# Mutating a nanobody against an Opitutae DUF4864 protein

The target was a DUF4864 domain-containing protein from Opitutae: MRGWVVAFLGIWLATATAGAPERAESWRLSPAETRDAVRATVAAQLQALRAGKFDAAYALAASGIRRQFTAPGFAAMLRRGYPALLEHRRFEAGLVRGDRERHAQVTFTVYDAADTAKDYRYTLVNEDGRWLIEGVVAGRAEPSRGI

The starting nanobody, numbered sequentially along its chain, was: QVQLVESGGGLVQAGGSLRLSCAASGNINSDYFMGWYRQTPGSQRELVATILRFLGDYAGNTNYVDSVKGRFTISGDNAKNTVYLQMSSLKPEDTAVYYCNLQLFRGIQIKPGEYWGQGTQVTVSS

Backbone model:
């Protein structure tokens, strides 16, 4: 099991081979500025998805994701695999942890019309000063943080 | 431990068709993008087409470089772990070495783990 390893950033991930898993289990609580920016990105994507504004949601995905998905393909994948992110009525942000460089992680809880809660762990990367979403995993997947 | 084996290249006249195949060997329990890049001498590899395998099926996310849209179609066969590129209306500028590529993917995240085939030559004579 992994957890490991790196996200792509377009062309220049040619440098990233292997995964030194330097960020995997050493993440710490992020300072308030990073925390707020990371939470704002995820909240904006969730708001866009609920509103059916898939181009706006797609623009908040990291460049590596955008190189592999078209915008319609991204929307279709989310509808099939992550319907709760489209159908939520409200959400709550969790603690933000990061590597004090370019990567951060946060769990959001989304609630549907019946108040059923589902957790999603987001991973983000900073590209040119912007925090963008590079991944999300449903809460039933176990990206274990406990050593 | 994933190996990619391309086949289907060759020489064809302009206006003709070829179908490339790429078979993946090994046990792949992740979602992935699979497809082709091409390269001419003196240039970088460029994307030609990719298809996503997501939640056990080819999921309808296909991506094409503009110069091949409407002429090339990518598709997948789950049972054979094989992806096909149907190339129609071929032009001399499609002449290149075509490399199969597989990129691991999980939870919307591109994972480390990228695999390349050895390449197959496609030559389109005028």
């Amino acid at each position: 099991m992994r957890g490991w390893v790196v996200a792509f950033l377009g062309i220049w991930l040619a440098t990233a081979t292997a995964g030194a898993p330097e960020r995997a289990e050493s993440w710490r609580l992020s300072p308030a500025e990073t925390r707020d920016a990371v939470r704002a990105t995820v909240a904006a994507q969730l708001q866009a998805l609920r509103a059916g504004k898939f181009d706006a949601a797609y623009a908040l995905a990291a460049s590596g994701i955008r190189r592999q998905f078209t915008a319609p393909g991204f929307a279709a994948m989310l509808r099939r695999g992550y319907p709760a992110l489209l159908e939520h009525r409200r959400f709550e942000a969790g603690l933000v942890r990061g590597d004090r460089e370019r990567h951060a992680q946060v769990t959001f809880t989304v609630y549907d019309a019946a108040d059923t809660a589902k957790d999603y762990r987001y991973t983000l990367v900073n590209e040119d000063g912007r925090w963008l979403i590079e991944g999300v995993v449903a809460g039933r997947a176990e990206p274990s943080r406990g050593i | 431990q994933v190996q990619l084996v391309e086949s289907g290249g060759g020489l064809v006249q302009a206006g003709g068709s070829l179908r490339l195949s790429c078979a993946a060997s090994g046990n792949i329990n992740s979602d992935y993008f699979m497809g082709w890049y091409r390269q001419t001498p003196g240039s970088q590899r460029e994307l030609v087409a990719t298809i996503l395998r997501f939640l056990g099926d080819y999921a309808g996310n296909t991506n094409y470089v503009d110069s091949v849209k409407g002429r090339f179609t990518i598709s997948g066969d789950n049972a054979k772990n094989t992806v096909y590129l149907q190339m129609s209306s071929l032009k001399p500028e499609d002449t290149a070495v075509y490399y199969c590529n597989l990129q691991l993917f999980r939870g919307i995240q591109i994972k480390p783990g990228e695999y390349w085939g050895q390449g197959t030559q496609v030559t389109v004579s005028s």

All structures and binding changes described here were computed by a model, and none was measured.

## Variant 1: Gln109→Tyr

Gln109, in the nanobody's CDR3 loop, lay against Glu134 and Gly135 on a target strand. With tyrosine there, predicted binding deteriorated relative to the parent, meaning the best design so far. The model could not place the variant confidently, so contacts offered no explanation. The starting design remained the parent.

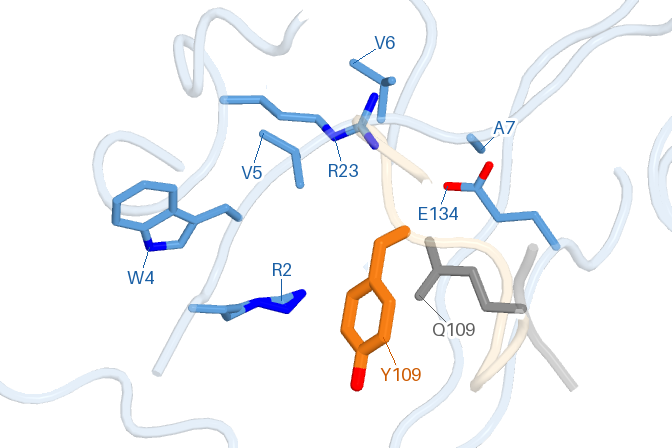
Gln109→Tyr overlaid on the parent's pose, with the old side chain gray, the new one orange, and target residues including Trp4, Arg23 and Glu134 blue. The close-ups each come from a single predicted structure, whose polar contacts are dashed; the text follows the consensus of the predictions, so the two can differ.

## Variant 2: Asp57→Arg and Ile110→Thr

Asp57 in CDR2 formed a salt bridge with target Arg80, and Ile110 in CDR3 touched target Gln68. Per the model, the pair probably impaired recognition severely, and it was dropped. No reliable pose emerged. Charge repulsion with Arg80 was a plausible cause, but its effect could not be separated from that of the smaller, more polar threonine.

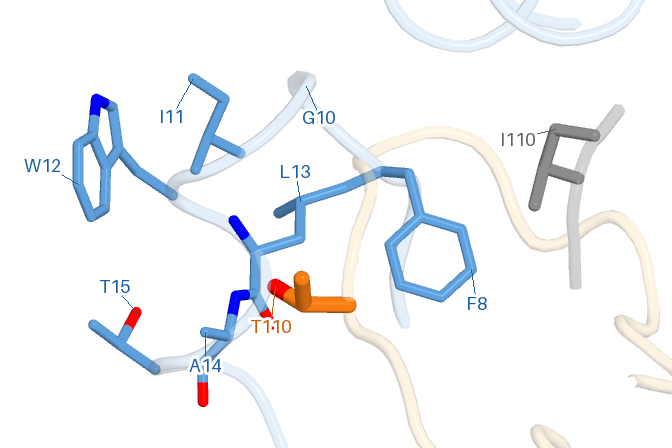
Ile110→Thr overlaid on the parent's pose, near target Phe8, Ile11 and Trp12.

## Variant 3: Lys111→Pro

Lys111 in CDR3 had no persistent contact with the target. Grafting proline onto the parent here greatly loosened its predicted grip, so lysine stayed. The binding geometry was uncertain. Proline restricts the backbone and lacks an amide hydrogen, so it may have distorted the neighboring stretch that did touch the target.

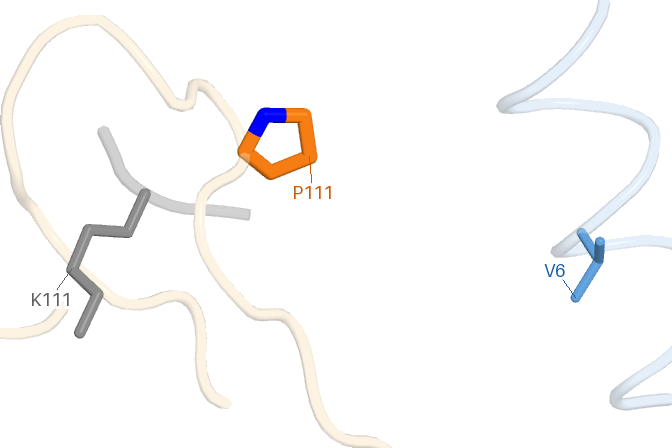
Lys111→Pro beside target Val6.

## Variant 4: Gly113→Asp

Gly113, further along CDR3, also lacked a steady partner on the target. In silico, the aspartate variant's affinity declined sharply, and it was set aside. It gave no trustworthy pose. Glycine can adopt backbone angles that other residues disfavor, and the loop may have needed that freedom.

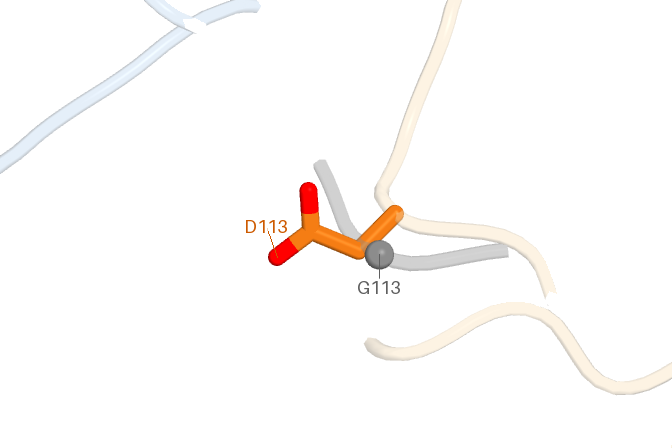
Gly113→Asp overlaid on the parent's pose, with no target residue close enough to draw.

## Variant 5: Gly107→Val

Gly107 in CDR3 made a backbone-to-backbone hydrogen bond with target Val136. With valine, modelled binding deteriorated greatly, and the parent stood. The variant's placement was unresolved, but a branched side chain might have prevented the two backbones from approaching closely.

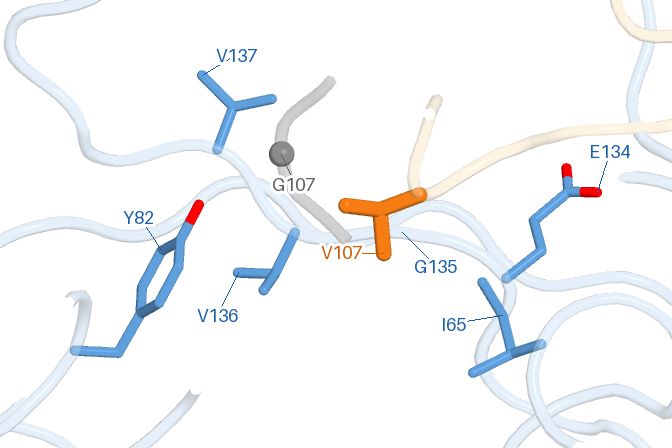
Gly107→Val overlaid on the parent's pose, near target Ile65, Tyr82 and Val136.

## Variant 6: Gly107→Glu and Ile108→Ala

Next to Gly107 and its backbone bond, the nanobody's Ile108 rested on target Met77 and Val136. The model indicated that changing both probably did serious harm to recognition, and neither mutation was kept. There was no dependable pose to inspect. Glutamate could have crowded the strand, alanine could have left a hydrophobic patch uncovered, or both.

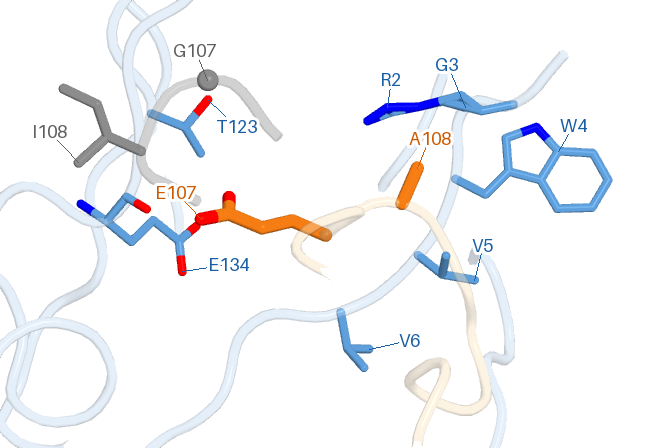
Gly107→Glu and Ile108→Ala overlaid on the parent's pose, near target Trp4, Thr123 and Glu134.

## Variant 7: Phe33→Leu

Phe33 in CDR1 sat against target Gln68 and Phe69. Putting leucine there loosened the parent's computed grip considerably, so phenylalanine stayed. The model did not settle on a pose. Because leucine is also hydrophobic, the loss suggested that the size or flat face of the aromatic ring mattered.

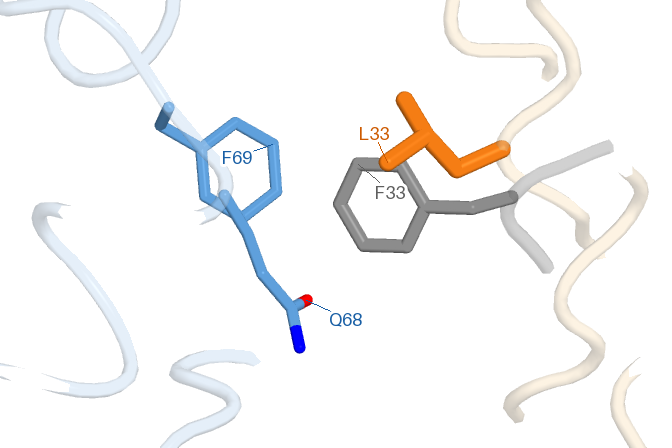
Phe33→Leu beside target Gln68 and Phe69.

## Variant 8: Gly107→Asn and Gln109→Val

Both nanobody residues met the target strand, Gly107 at Val136 and Gln109 at Glu134 and Gly135. The variant's predicted affinity fell far below the parent's, and it was discarded. Its pose was uncertain. All three replacements of Gly107 had now fared poorly, consistent with a need for glycine, although only valine had been tested alone.

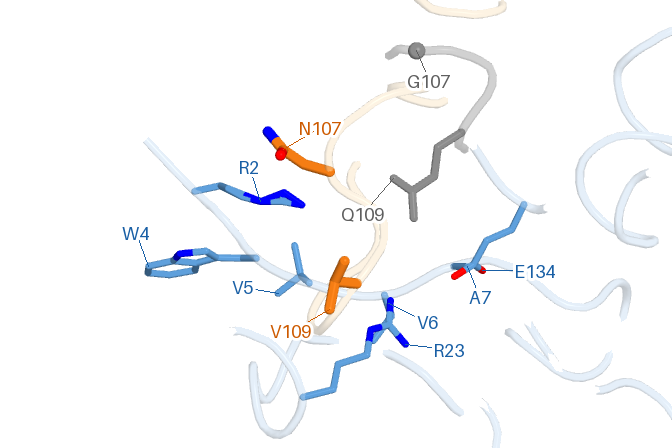
Gly107→Asn and Gln109→Val overlaid on the parent's pose, near target Trp4, Arg23 and Glu134.

## Variant 9: Leu55→Glu

Leu55 in CDR2 leaned on target Arg80 and hydrogen-bonded to it through the backbone. With glutamate, predicted binding deteriorated steeply, and leucine was retained. No convincing complex resulted. An acid beside an arginine can look attractive, but the nanobody's Asp57 already supplied one. A second may have repelled it while sacrificing nonpolar contact with the arginine's long side chain.

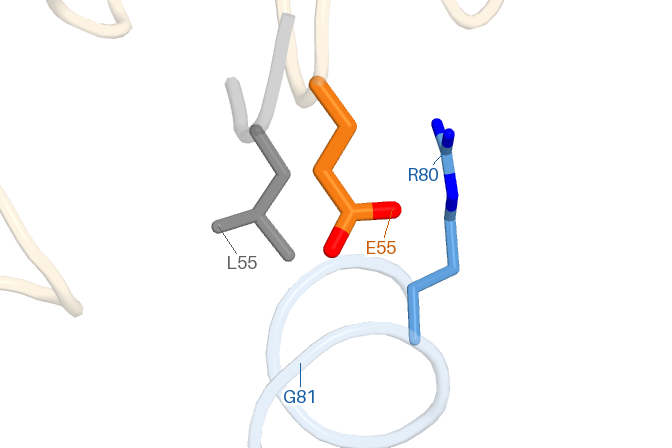
Leu55→Glu beside target Arg80 and Gly81.

## Variant 10: Phe33→Leu and Ile108→Asp

The nanobody's Phe33 touched target Gln68 and Phe69, while its Ile108 covered target Met77 and Val136. According to the model, this pair probably impaired recognition badly, and the parent was unchanged. The variant could not be placed reliably. Burying a charge against hydrophobic residues is usually costly, but Phe33→Leu had been very damaging alone, so aspartate's share was unknown.

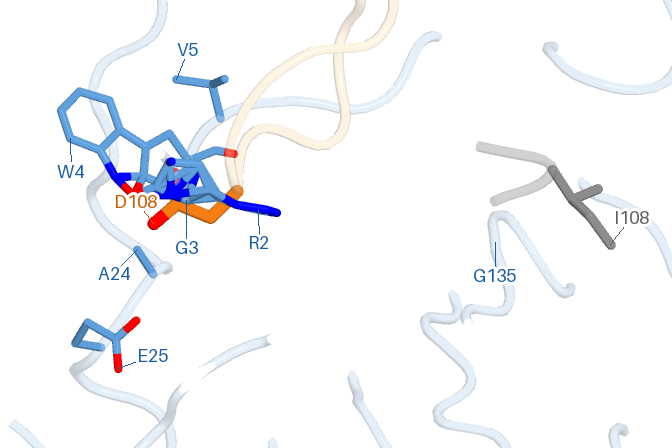
Ile108→Asp overlaid on the parent's pose, near target Trp4, Glu25 and Gly135.

## Variant 11: Phe33→His and Phe105→Leu

Phe33 in CDR1 and Phe105 in CDR3 both contacted target Phe69. Grafting these mutations onto the parent greatly weakened its modelled hold, and both were rejected. No clear pose emerged. Making one ring polar and removing the other may have dismantled an aromatic cluster, though either change could have dominated.

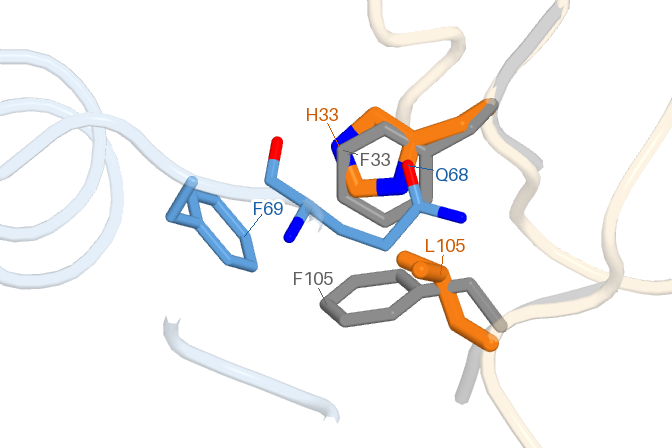
Phe33→His and Phe105→Leu overlaid on the parent's pose, beside target Gln68 and Phe69.

## Variant 12: Leu55→Glu and Phe105→Trp

In the parent, Leu55 lay on target Arg80 and Phe105 on target Phe69. Computed affinity declined heavily for this variant, which was not carried forward. Its geometry was unresolved. Leu55→Glu had caused a large loss by itself, so the result said little about whether tryptophan fitted.

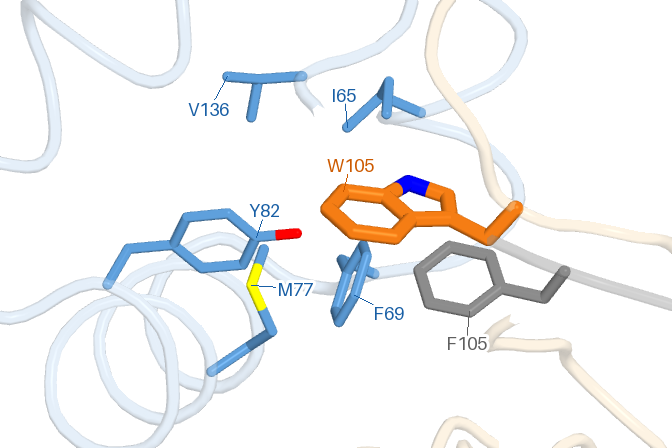
Phe105→Trp among target Ile65, Phe69, Met77, Tyr82 and Val136.

## Variant 13: Leu52→Tyr

Leu52 in CDR2 was another neighbor of target Phe69. Binding was predicted to deteriorate markedly with tyrosine, leaving the starting design as the parent. Without a reliable pose the cause was uncertain, but the longer ring and its hydroxyl may not have fitted among the side chains around Phe69.

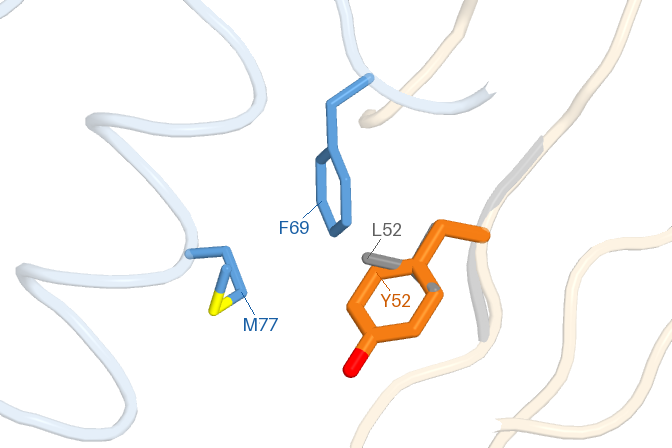
Leu52→Tyr overlaid on the parent's pose, beside target Phe69 and Met77.

## Variant 14: Pro112→Leu

Pro112 in CDR3 made no lasting contact with the target. Per the model, leucine probably enhanced recognition greatly, and this variant became the parent.

Leu112 had no steady target contact either, but the pose shifted. The nanobody's Gln103 gained a hydrogen bond to target Gln68, and its Arg106 reached target Val137 while approaching the like charge of target Arg121. Meanwhile, its Phe105 lost contact with target Phe69, and its Gly107 lost the backbone bond to target Val136. This mixed exchange did not obviously explain so large a gain. Removing proline's constraint may have let the whole loop settle more favorably.

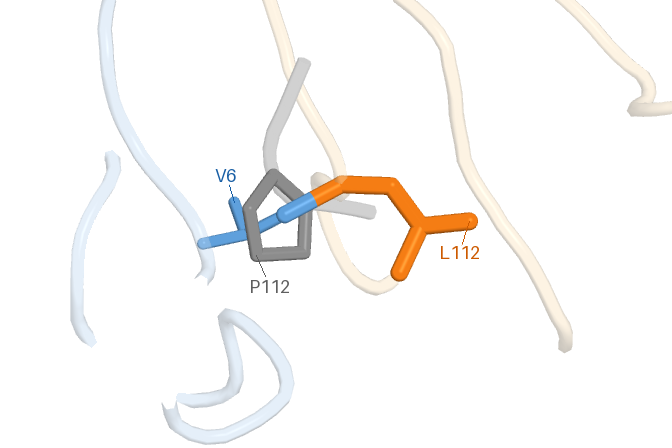
Pro112→Leu near target Val6, with the old nanobody overlaid on the new pose.

## Variant 15: Gln109→Tyr and Glu114→Gln

In the new parent, Gln109 touched target Phe69, while Glu114, also in CDR3, had no regular partner on the target. Grafting both mutations onto the parent improved its predicted grip, and they were carried forward with Leu112.

The pose shifted again, and Tyr109 spread across target Gly64, Ile65, Gln68 and Phe69. The nanobody's Asn63 gained contact with target Thr70, and its Ile110 with target Gly135. The Gln103 hydrogen bond disappeared, as did the close approach of the two arginines.

Gln109→Tyr had lowered predicted binding in the starting design, so context evidently mattered. Leu112 may have repositioned the loop so that the ring could lie on the target helix. However, removing the charge of Glu114 could also have contributed, and no variant separated these possibilities.

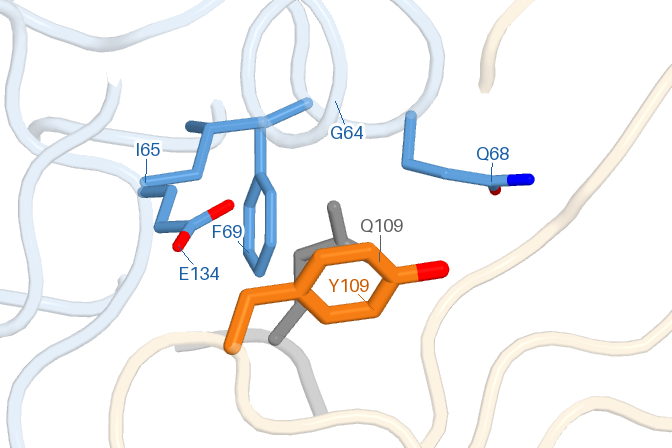
Gln109→Tyr among target Gly64, Ile65, Gln68, Phe69 and Glu134.

## Variant 16: Phe54→Trp

Phe54 in CDR2 nestled against target Met77, Arg80, Gly81 and Tyr82, with a backbone hydrogen bond to Arg80. In silico, the tryptophan variant's affinity declined sharply, and the parent was kept.

Trp54 still touched the first three residues but lost Tyr82 and the hydrogen bond. The nanobody's Leu55 lost both its interactions with Arg80, its Ile108 traded target Val136 for Leu78, and its Arg106 again approached target Arg121. The larger ring probably displaced CDR2 and disturbed CDR3 as well.

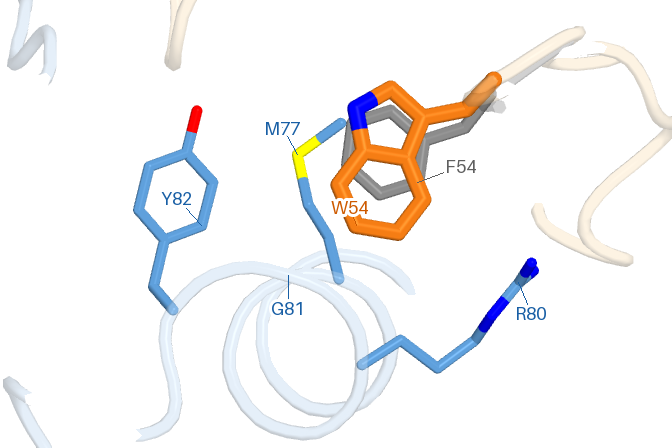
Phe54→Trp beside target Met77, Arg80, Gly81 and Tyr82.

## The best design and what the target favored

The best design carried Gln109→Tyr, Pro112→Leu and Glu114→Gln, and it was predicted to bind far better than the start, with a confidently modelled interface.

Its sequence was: QVQLVESGGGLVQAGGSLRLSCAASGNINSDYFMGWYRQTPGSQRELVATILRFLGDYAGNTNYVDSVKGRFTISGDNAKNTVYLQMSSLKPEDTAVYYCNLQLFRGIYIKLGQYWGQGTQVTVSS

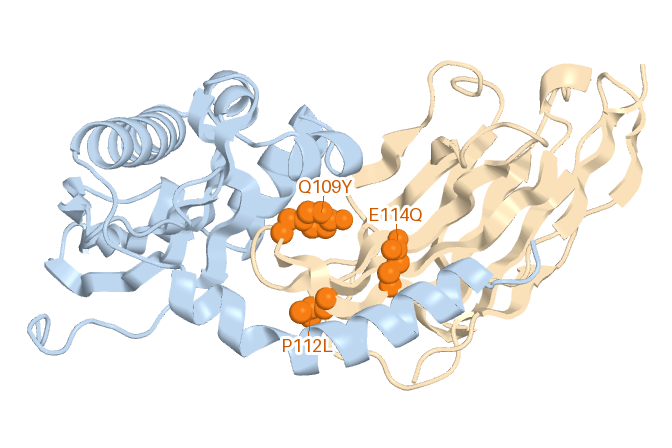
The whole final complex, with the target pale blue, the nanobody pale orange and the mutated side chains as orange spheres.

The predictions favored a hydrophobic enclosure for target Phe69, built from the nanobody's Phe33, Leu52, Phe105 and Tyr109. The Phe105 contact, lost in variant 14, was present in the final model. Nearby, framework residues Asn61 and Asn63 hydrogen-bonded to the target backbone, although neither was varied.

Around target Arg80, the favored CDR2 combined phenylalanine at 54, nonpolar leucine at 55 and acidic aspartate at 57. Along the target strand, CDR3 kept glycine at 107 and hydrophobic isoleucines at 108 and 110. In the final model, Ile108 supplied the backbone bond to target Val136, while Gly107 bonded to target Tyr82.

The predictions argued against bulkier rings at nanobody positions 52 and 54, leucine at 33, an acid at 55 and a branched residue at 107. They were also sensitive to CDR3 positions without steady target contacts, probably through loop shape: proline at 111 and aspartate at 113 were strongly disfavored, whereas leucine at 112 was strongly preferred to proline. Tyrosine at 109 was favored only in the company of Leu112 and Gln114, so a rejected mutation can merit another test once the pose has changed.